# Reading side-chain changes in a minibinder for a Vibrio pilotin

The target is a GspS/AspS pilotin family protein from Vibrio, possibly a single domain of it.

Target sequence: MPQDLGALTLVGAKSKANIVTLVLVKKKTVDMDRLVARVTVSFCENIEIRPLLEYGISYRIFTLGKNDKVENINVVSLAKCSS

Starting binder, 65 residues in three helices: MSSEDLARFLERFREVIRRFRSGGSKEAISAIFGDDDDDDDFVEFFLLLLELTEERLEKIEEEAQ

Predicted complex (target, then binder):
Amino acid sequence: MPQDLGALTLVGAKSKANIVTLVLVKKKTVDMDRLVARVTVSFCENIEIRPLLEYGISYRIFTLGKNDKVENINVVSLAKCSS
Amino acid sequence: MSSEDLARFLERFREVIRRFRSGGSKEAISAIFGDDDDDDDFVEFFLLLLELTEERLEKIEEEAQ
Repeated sequence: MPQDLGALTLVGAKSKANIVTLVLVKKKTVDMDRLVARVTVSFCENIEIRPLLEYGISYRIFTLGKNDKVENINVVSLAKCSS
Repeated sequence: MSSEDLARFLERFREVIRRFRSGGSKEAISAIFGDDDDDDDFVEFFLLLLELTEERLEKIEEEAQ
């Protein structure tokens, strides 16, 4: 179900095994690379959250633009922590 | 991971979500950007990821029973 997050709208989410996949639509200009980089730092450096990545949870984030074209693909995972 | 290990991990993870909902992310907002829209997007997106993860872990736990 769609969830409004301000500049983004969640239009799809699915999880299988340890991968959480999100499909987002931009409502305003959003720098998804910067946003995901900030989230990644938080996941990697927070002692209470990092265990999610160490358990094997990862995130694939697809951001759609006009005409339902994928404009961004971003990943949050333990590999992104430079481990 | 055993179903008991998963249940313990999920309980800790719920506590983490509880803390963030009660205002645990505000330091990042105030330290750099104040009331910038990017900070709001960060908090909302961050919480979204945690909530979807909780839902996934709950389903894994149910399937293990």

The site is a largely hydrophobic surface formed by target helices (L35, V39, F43, I49, L52, Y55) and strands (L10, V20, L22, L24, Y59, I61). It also includes the target's charged R38 and its loop residues L5, A17, N46 and E48.

All structures and binding outcomes here are computational estimates, and none has been measured. Each variant is compared with the baseline, the best design so far. Changes always refer to binder residues.

## F45W

Problem: F45, in binder helix 3, rests against target L24, L35, V39 and I61. How does tryptophan fare there?

Solution: The variant ranks lower and is dropped. The model cannot place it reliably on the target, perhaps because the larger ring crowds this pocket.

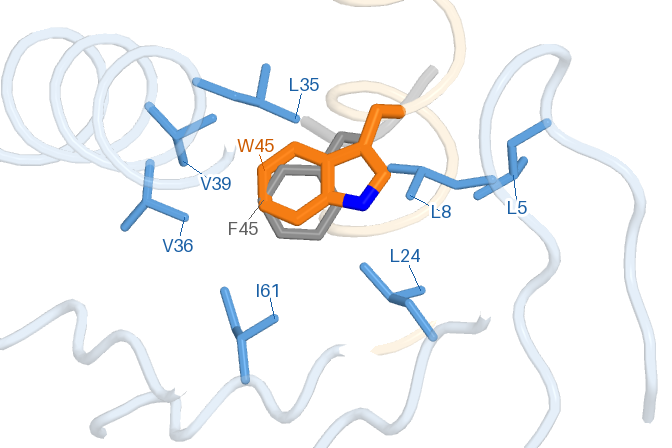
F45W, with the old side chain in gray, the new one in orange, and target residues including L24, L35, V39 and I61 in blue. The close-ups each come from a single predicted structure, whose polar contacts are dashed; some don't hold up in repeat predictions, and the text doesn't count them.

## L49R

Problem: L49, in binder helix 3, touches target L22, F43 and Y59. What follows when it becomes arginine?

Solution: Predicted binding is reduced, so leucine stays. No dependable complex emerges. Burying a charge among hydrophobic and aromatic side chains is probably costly.

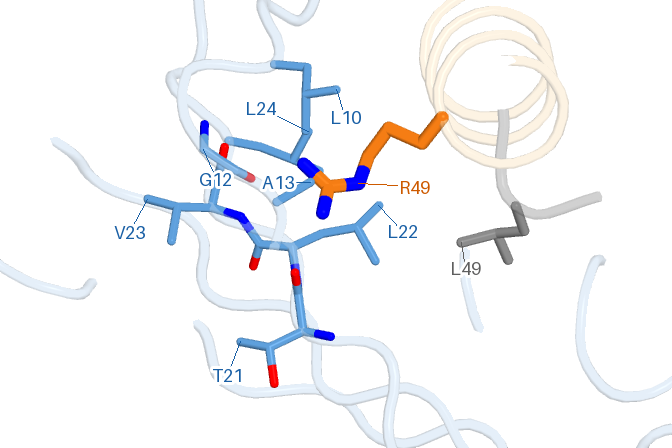
L49R, laid onto the earlier design's pose, with target L10, A13, L22 and L24.

## L6F + F33L

Problem: L6 in binder helix 1 grazes target Y55, and F33 in helix 2 lies against target R38. What happens when their residue types are swapped?

Solution: The variant ranks higher and becomes the baseline. Binder F6 makes fuller contact with target Y55, while binder L33 still meets target R38. The aromatic pairing may help, although neither change is tested alone.

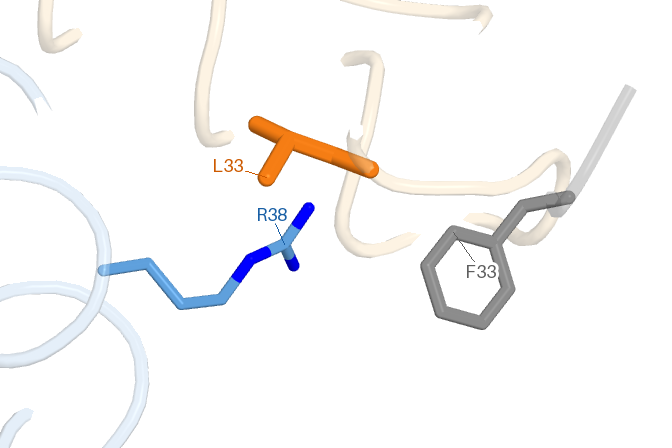
F33L beside target R38, with the old binder laid onto the new pose.

## R19H + F45Y

Problem: R19 in binder helix 1 forms a salt bridge with target E48, and binder F45 occupies the pocket around target L35 and V39. How do histidine and tyrosine compare?

Solution: By the model, this variant is far less likely to bind, and it is discarded. Its placement is uncertain. Histidine, mostly neutral, may forfeit the salt bridge, while tyrosine may push a hydroxyl into nonpolar surroundings.

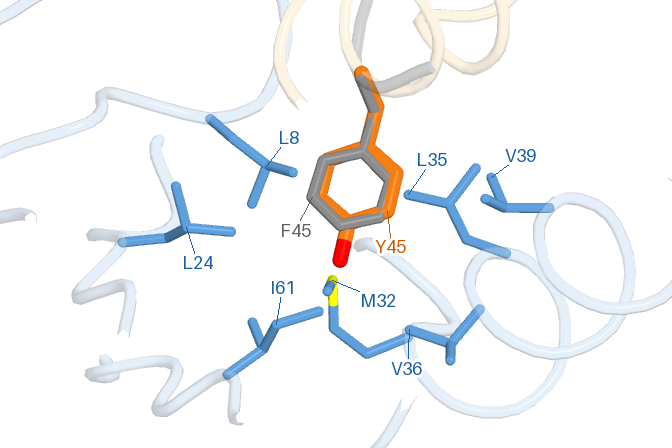
F45Y among target L24, L35, V36, V39 and I61.

## F45L + F46I

Problem: Beside binder F45 and its hydrophobic pocket, F46 contacts target S42, F43 and I49. What if they become leucine and isoleucine?

Solution: The pair ranks lower, and the baseline stands. There is no trustworthy arrangement to inspect. Removing adjacent rings may leave too little packing, but this variant cannot show which change is responsible.

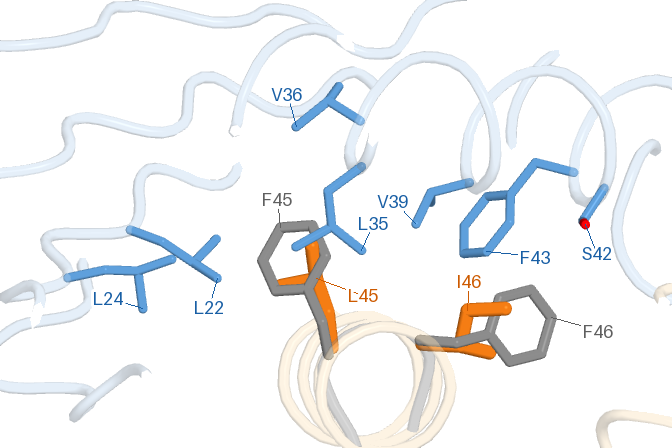
F45L + F46I with target L24, L35, V39, S42 and F43.

## D39L + L48Y

Problem: Binder loop residue D39 pairs with target R38, and L48 in helix 3 touches target L5, L10 and L22. What do leucine and tyrosine do here?

Solution: Predicted binding is sharply reduced, and neither change is kept. The model finds no convincing fit. Loss of the charge pair, a bulky ring among the target leucines, or both could explain it.

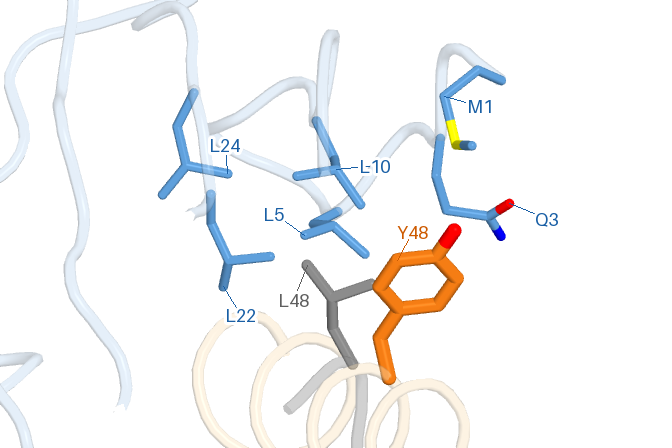
L48Y with target Q3, L5, L10, L22 and L24.

## L49P + L50F

Problem: In binder helix 3, L49 meets target L22, F43 and Y59, while L50 meets target F43 and I49. How does a proline and phenylalanine pair rank?

Solution: It ranks far lower, so both leucines remain. The binding geometry is unresolved. Proline lacks the backbone hydrogen-bond donor a helix uses and is a plausible cause, though the added ring could contribute.

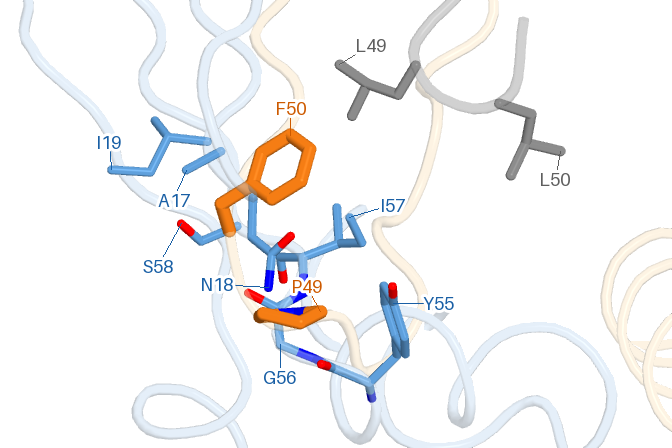
L49P + L50F, laid onto the earlier design's pose, with target A17, N18, Y55 and I57.

## F9D

Problem: F9, in binder helix 1, covers target P51 and L52. What is the effect of aspartate?

Solution: The model rates the variant less likely to bind, and F9 is retained. No reliable contacts can be read, but a short, charged side chain seems a poor cover for this nonpolar patch.

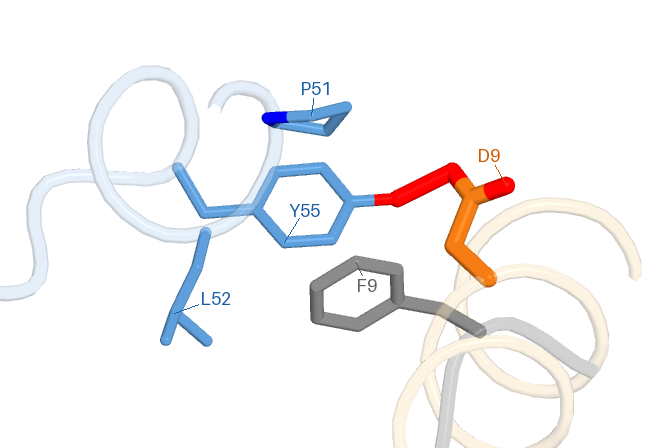
F9D with target P51, L52 and Y55.

## F20I + E44S

Problem: F20 in binder helix 1 touches target I49, and E44 in helix 3 touches target L5. What happens with the smaller isoleucine and serine?

Solution: Predicted binding is improved, and both changes join the baseline. Binder I20 has no consistent target contact, while S44 still meets target L5. Elsewhere, binder L33 reaches target N46, and target R38 gains a salt bridge from binder D35 and a backbone hydrogen bond from binder D37. The benefit may be indirect, through a resettling of helix 2 and the following loop.

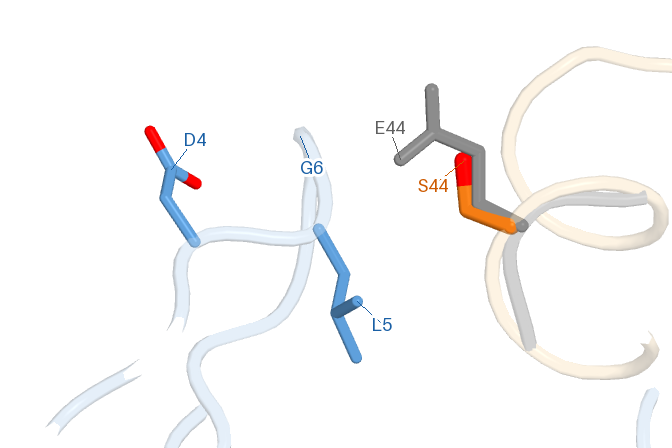
E44S beside target D4, L5 and G6.

## D41F + L57K

Problem: In binder helix 3, D41 brushes target L5, A7 and L35, while L57 leans on target Y55. How do phenylalanine and lysine fare?

Solution: The variant ranks far lower and is set aside. Its position on the target is in doubt. Lysine may pack poorly against target Y55, or the new ring may lack room.

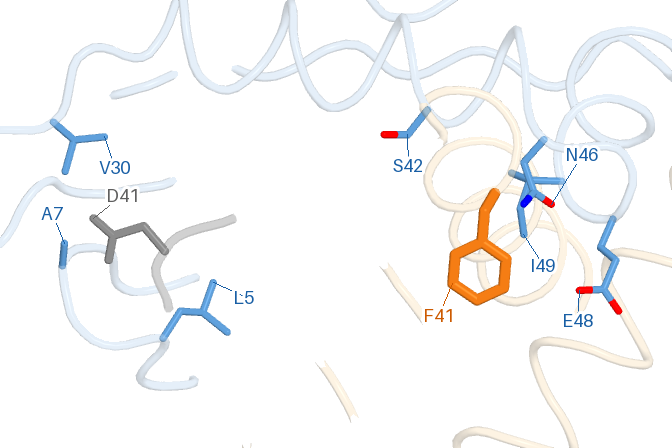
D41F, laid onto the earlier design's pose, with target residues including L5, A7 and V30.

## F45L

Problem: Binder F45 now contacts target L24, L35, V36, V39 and I61. What does leucine do on its own?

Solution: By the model, this variant is more likely to bind, and it becomes the baseline. Binder L45 touches only target L35 and V39. Binder D41 gains target L35, binder F42 trades target L35 for S42, and binder L48 loses target L5.

A smaller side chain may let the helix seat more comfortably. This casts suspicion on F46I in the earlier pair, although the baseline has also changed since then.

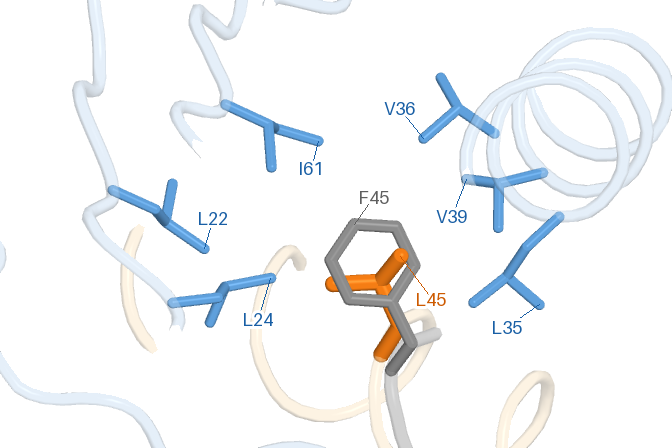
F45L among target L24, L35, V36, V39 and I61.

## D38L

Problem: Binder loop residue D38 currently forms a salt bridge with target R38. What follows from replacing it with leucine?

Solution: The variant ranks higher and is carried forward. Binder L38 only skims target R38, binder S44 loses target L5, and binder F46 loses target S42. These contacts do not explain the gain.

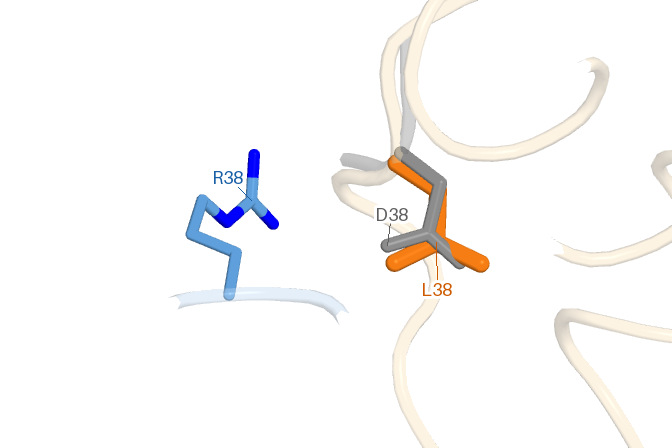
D38L beside target R38.

## F6H + L48F

Problem: Binder F6 rests on target Y55, and binder L48 on target L10 and L22. How do histidine and phenylalanine compare?

Solution: Predicted binding is reduced, leaving the baseline as it is. Binder H6 keeps target Y55, while binder F48 meets target L10 and L24. Binder D40, D41 and L45 gain contacts with target L5, A7 and I61 respectively, and binder F42 loses target S42. The ring at 48 may shift the helix unfavorably, or histidine may be a poorer partner for the tyrosine.

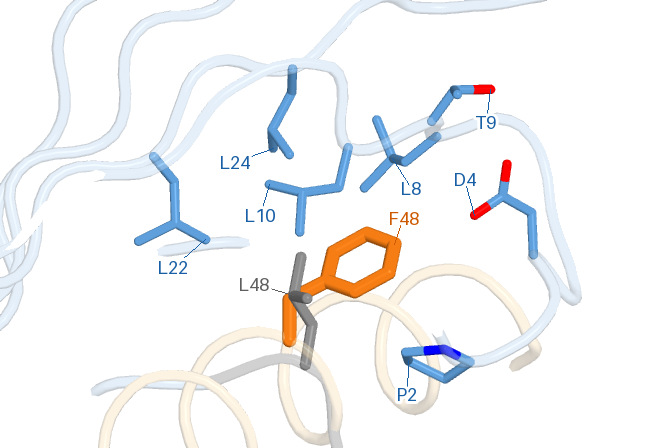
L48F with target L8, L10, L22 and L24.

## I32L + D39P

Problem: I32 in binder helix 2 makes a backbone hydrogen bond to target N46, and binder D39 forms a salt bridge with target R38. What do leucine and proline bring?

Solution: The pair ranks higher and enters the baseline. Binder L32 keeps the hydrogen bond and adds packing against target E48 and I49, while binder P39 lies against target R38. Binder S44 regains target L5, and binder L45 loses target V39. Leucine's shape may fit better, or proline may steady the loop.

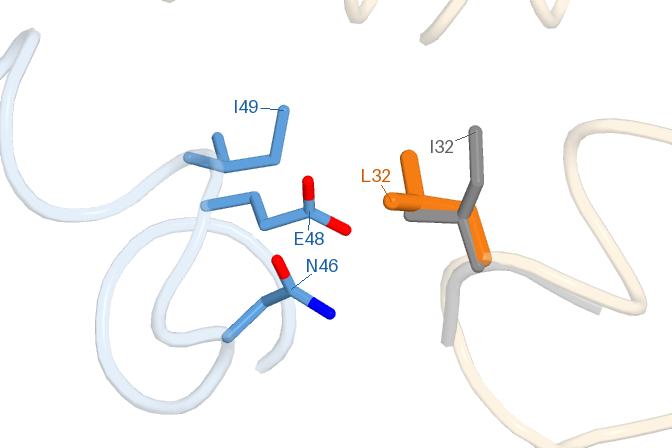
I32L with target N46, E48 and I49.

## F42E + L52P

Problem: In binder helix 3, F42 contacts target R38 and V39, and L52 contacts target A13, V20 and L22. What happens with glutamate and proline?

Solution: Predicted binding is greatly reduced, and the pair is dropped. Binder E42 forms a salt bridge with target R38 but no longer meets V39, and binder D35 and P39 lose that arginine. Binder P52 keeps the leucine's partners, while nearby packing shifts. Helix strain from proline or loss of the aromatic ring may outweigh the new charge pair.

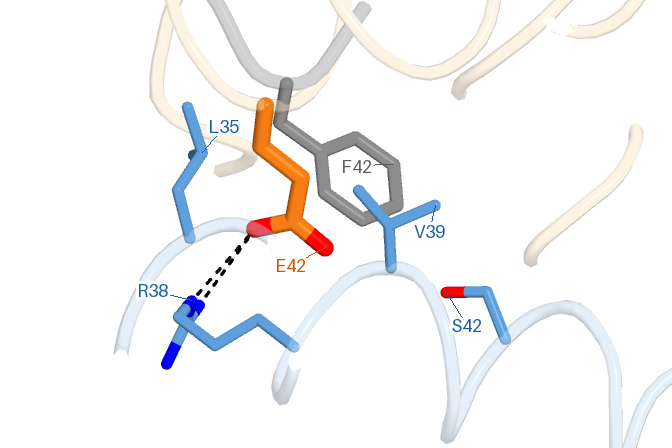
F42E with target L35, R38, V39 and S42.

## D35G + R56N

Problem: Binder loop residue D35 pairs with target R38. R56, in binder helix 3, lies along target S15, K16 and A17 and hydrogen-bonds to the A17 backbone. How do glycine and asparagine fare?

Solution: The model finds binding far less likely, so the baseline holds. Binder G35 makes no lasting contact, and binder N56 reaches only target S15. Binder F46 trades target I49 for S42. Either lost polar interaction could matter, as could a looser loop.

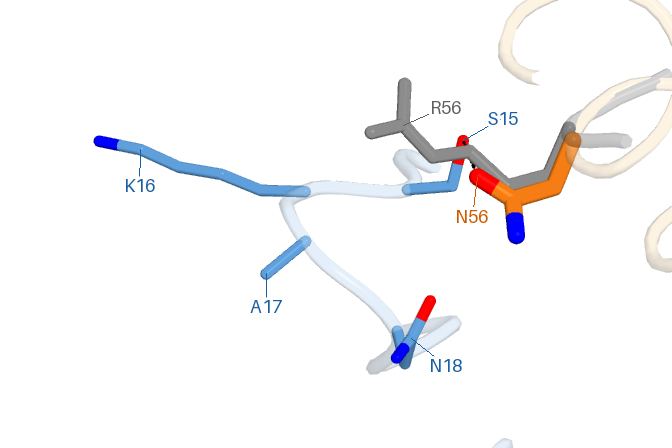
R56N with target S15, K16, A17 and N18.

## L48V

Problem: Binder L48 sits against target L10 and L22. What is the effect of shortening it to valine?

Solution: Predicted binding is improved, making this the baseline. Binder V48 only lightly touches target Q3, L5, L10 and L22. Relief of crowding is a possible reason, consistent with the lower ranks of both pairs that put a ring here.

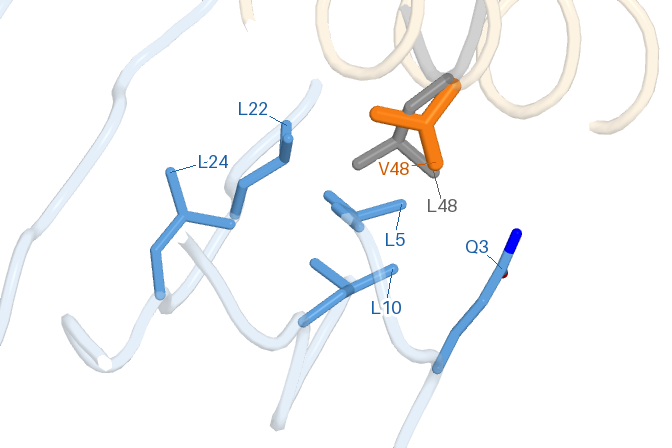
L48V with target Q3, L5, L10, L22 and L24.

## L52I

Problem: Binder L52 nestles against target A13, V20 and L22. How does its isomer isoleucine compare?

Solution: Predicted binding is essentially unchanged, and leucine stays. Binder I52 keeps target V20 and L22 but loses A13, while binder V48 settles against target L5. These small differences may offset each other.

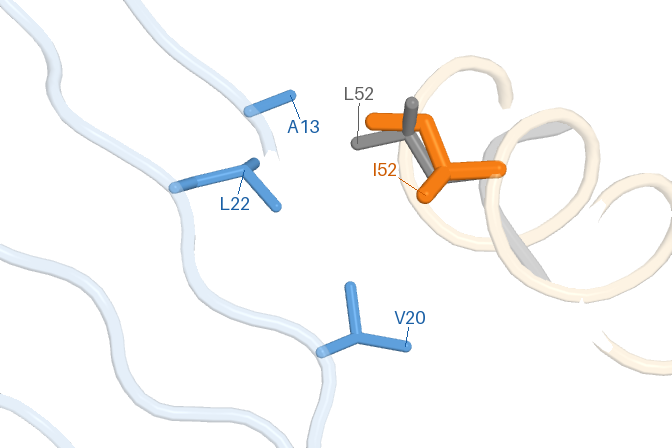
L52I with target A13, V20 and L22.

## The resulting design

The best design carries L6F + F20I + I32L + F33L + D38L + D39P + E44S + F45L + L48V. It ranks far higher than the start, and its interface is predicted with confidence.

Final sequence: MSSEDFARFLERFREVIRRIRSGGSKEAISALLGDDDLPDDFVSLFLVLLELTEERLEKIEEEAQ

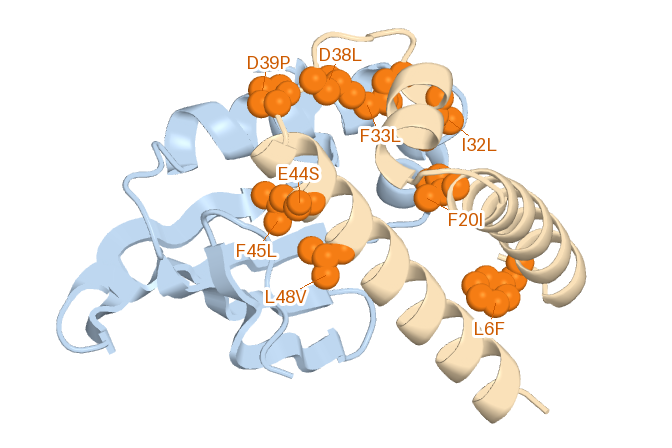
The whole final complex, with the target in pale blue, the binder in pale orange and side chains that differ from the start as orange spheres.

## What this target wants from a binder

The predictions favor a hydrophobic face on binder helix 3. There, F42, F46, L49 and L50 cover the area around target V39, F43 and I49, while leucine or isoleucine at 52 meets target V20 and L22. Moderate size is preferred nearby, with leucine at binder position 45 and valine at 48.

Around this core, the favored binder sets aromatic F6 and F9, along with L57, against target Y55, and places L32 and L33 by target N46. It keeps polar links from binder R19 to target E48, D35 to target R38, T53 to target Y59, and R56 to the target A17 backbone, though none is tested alone. Binder positions 38 and 39 need not be acidic.

The predictions disfavor charge at binder positions 9 and 49 and tryptophan at 45. Less certainly, because the evidence comes from paired changes, they also argue against tyrosine at 45, aromatic rings at 48 and proline within helix 3.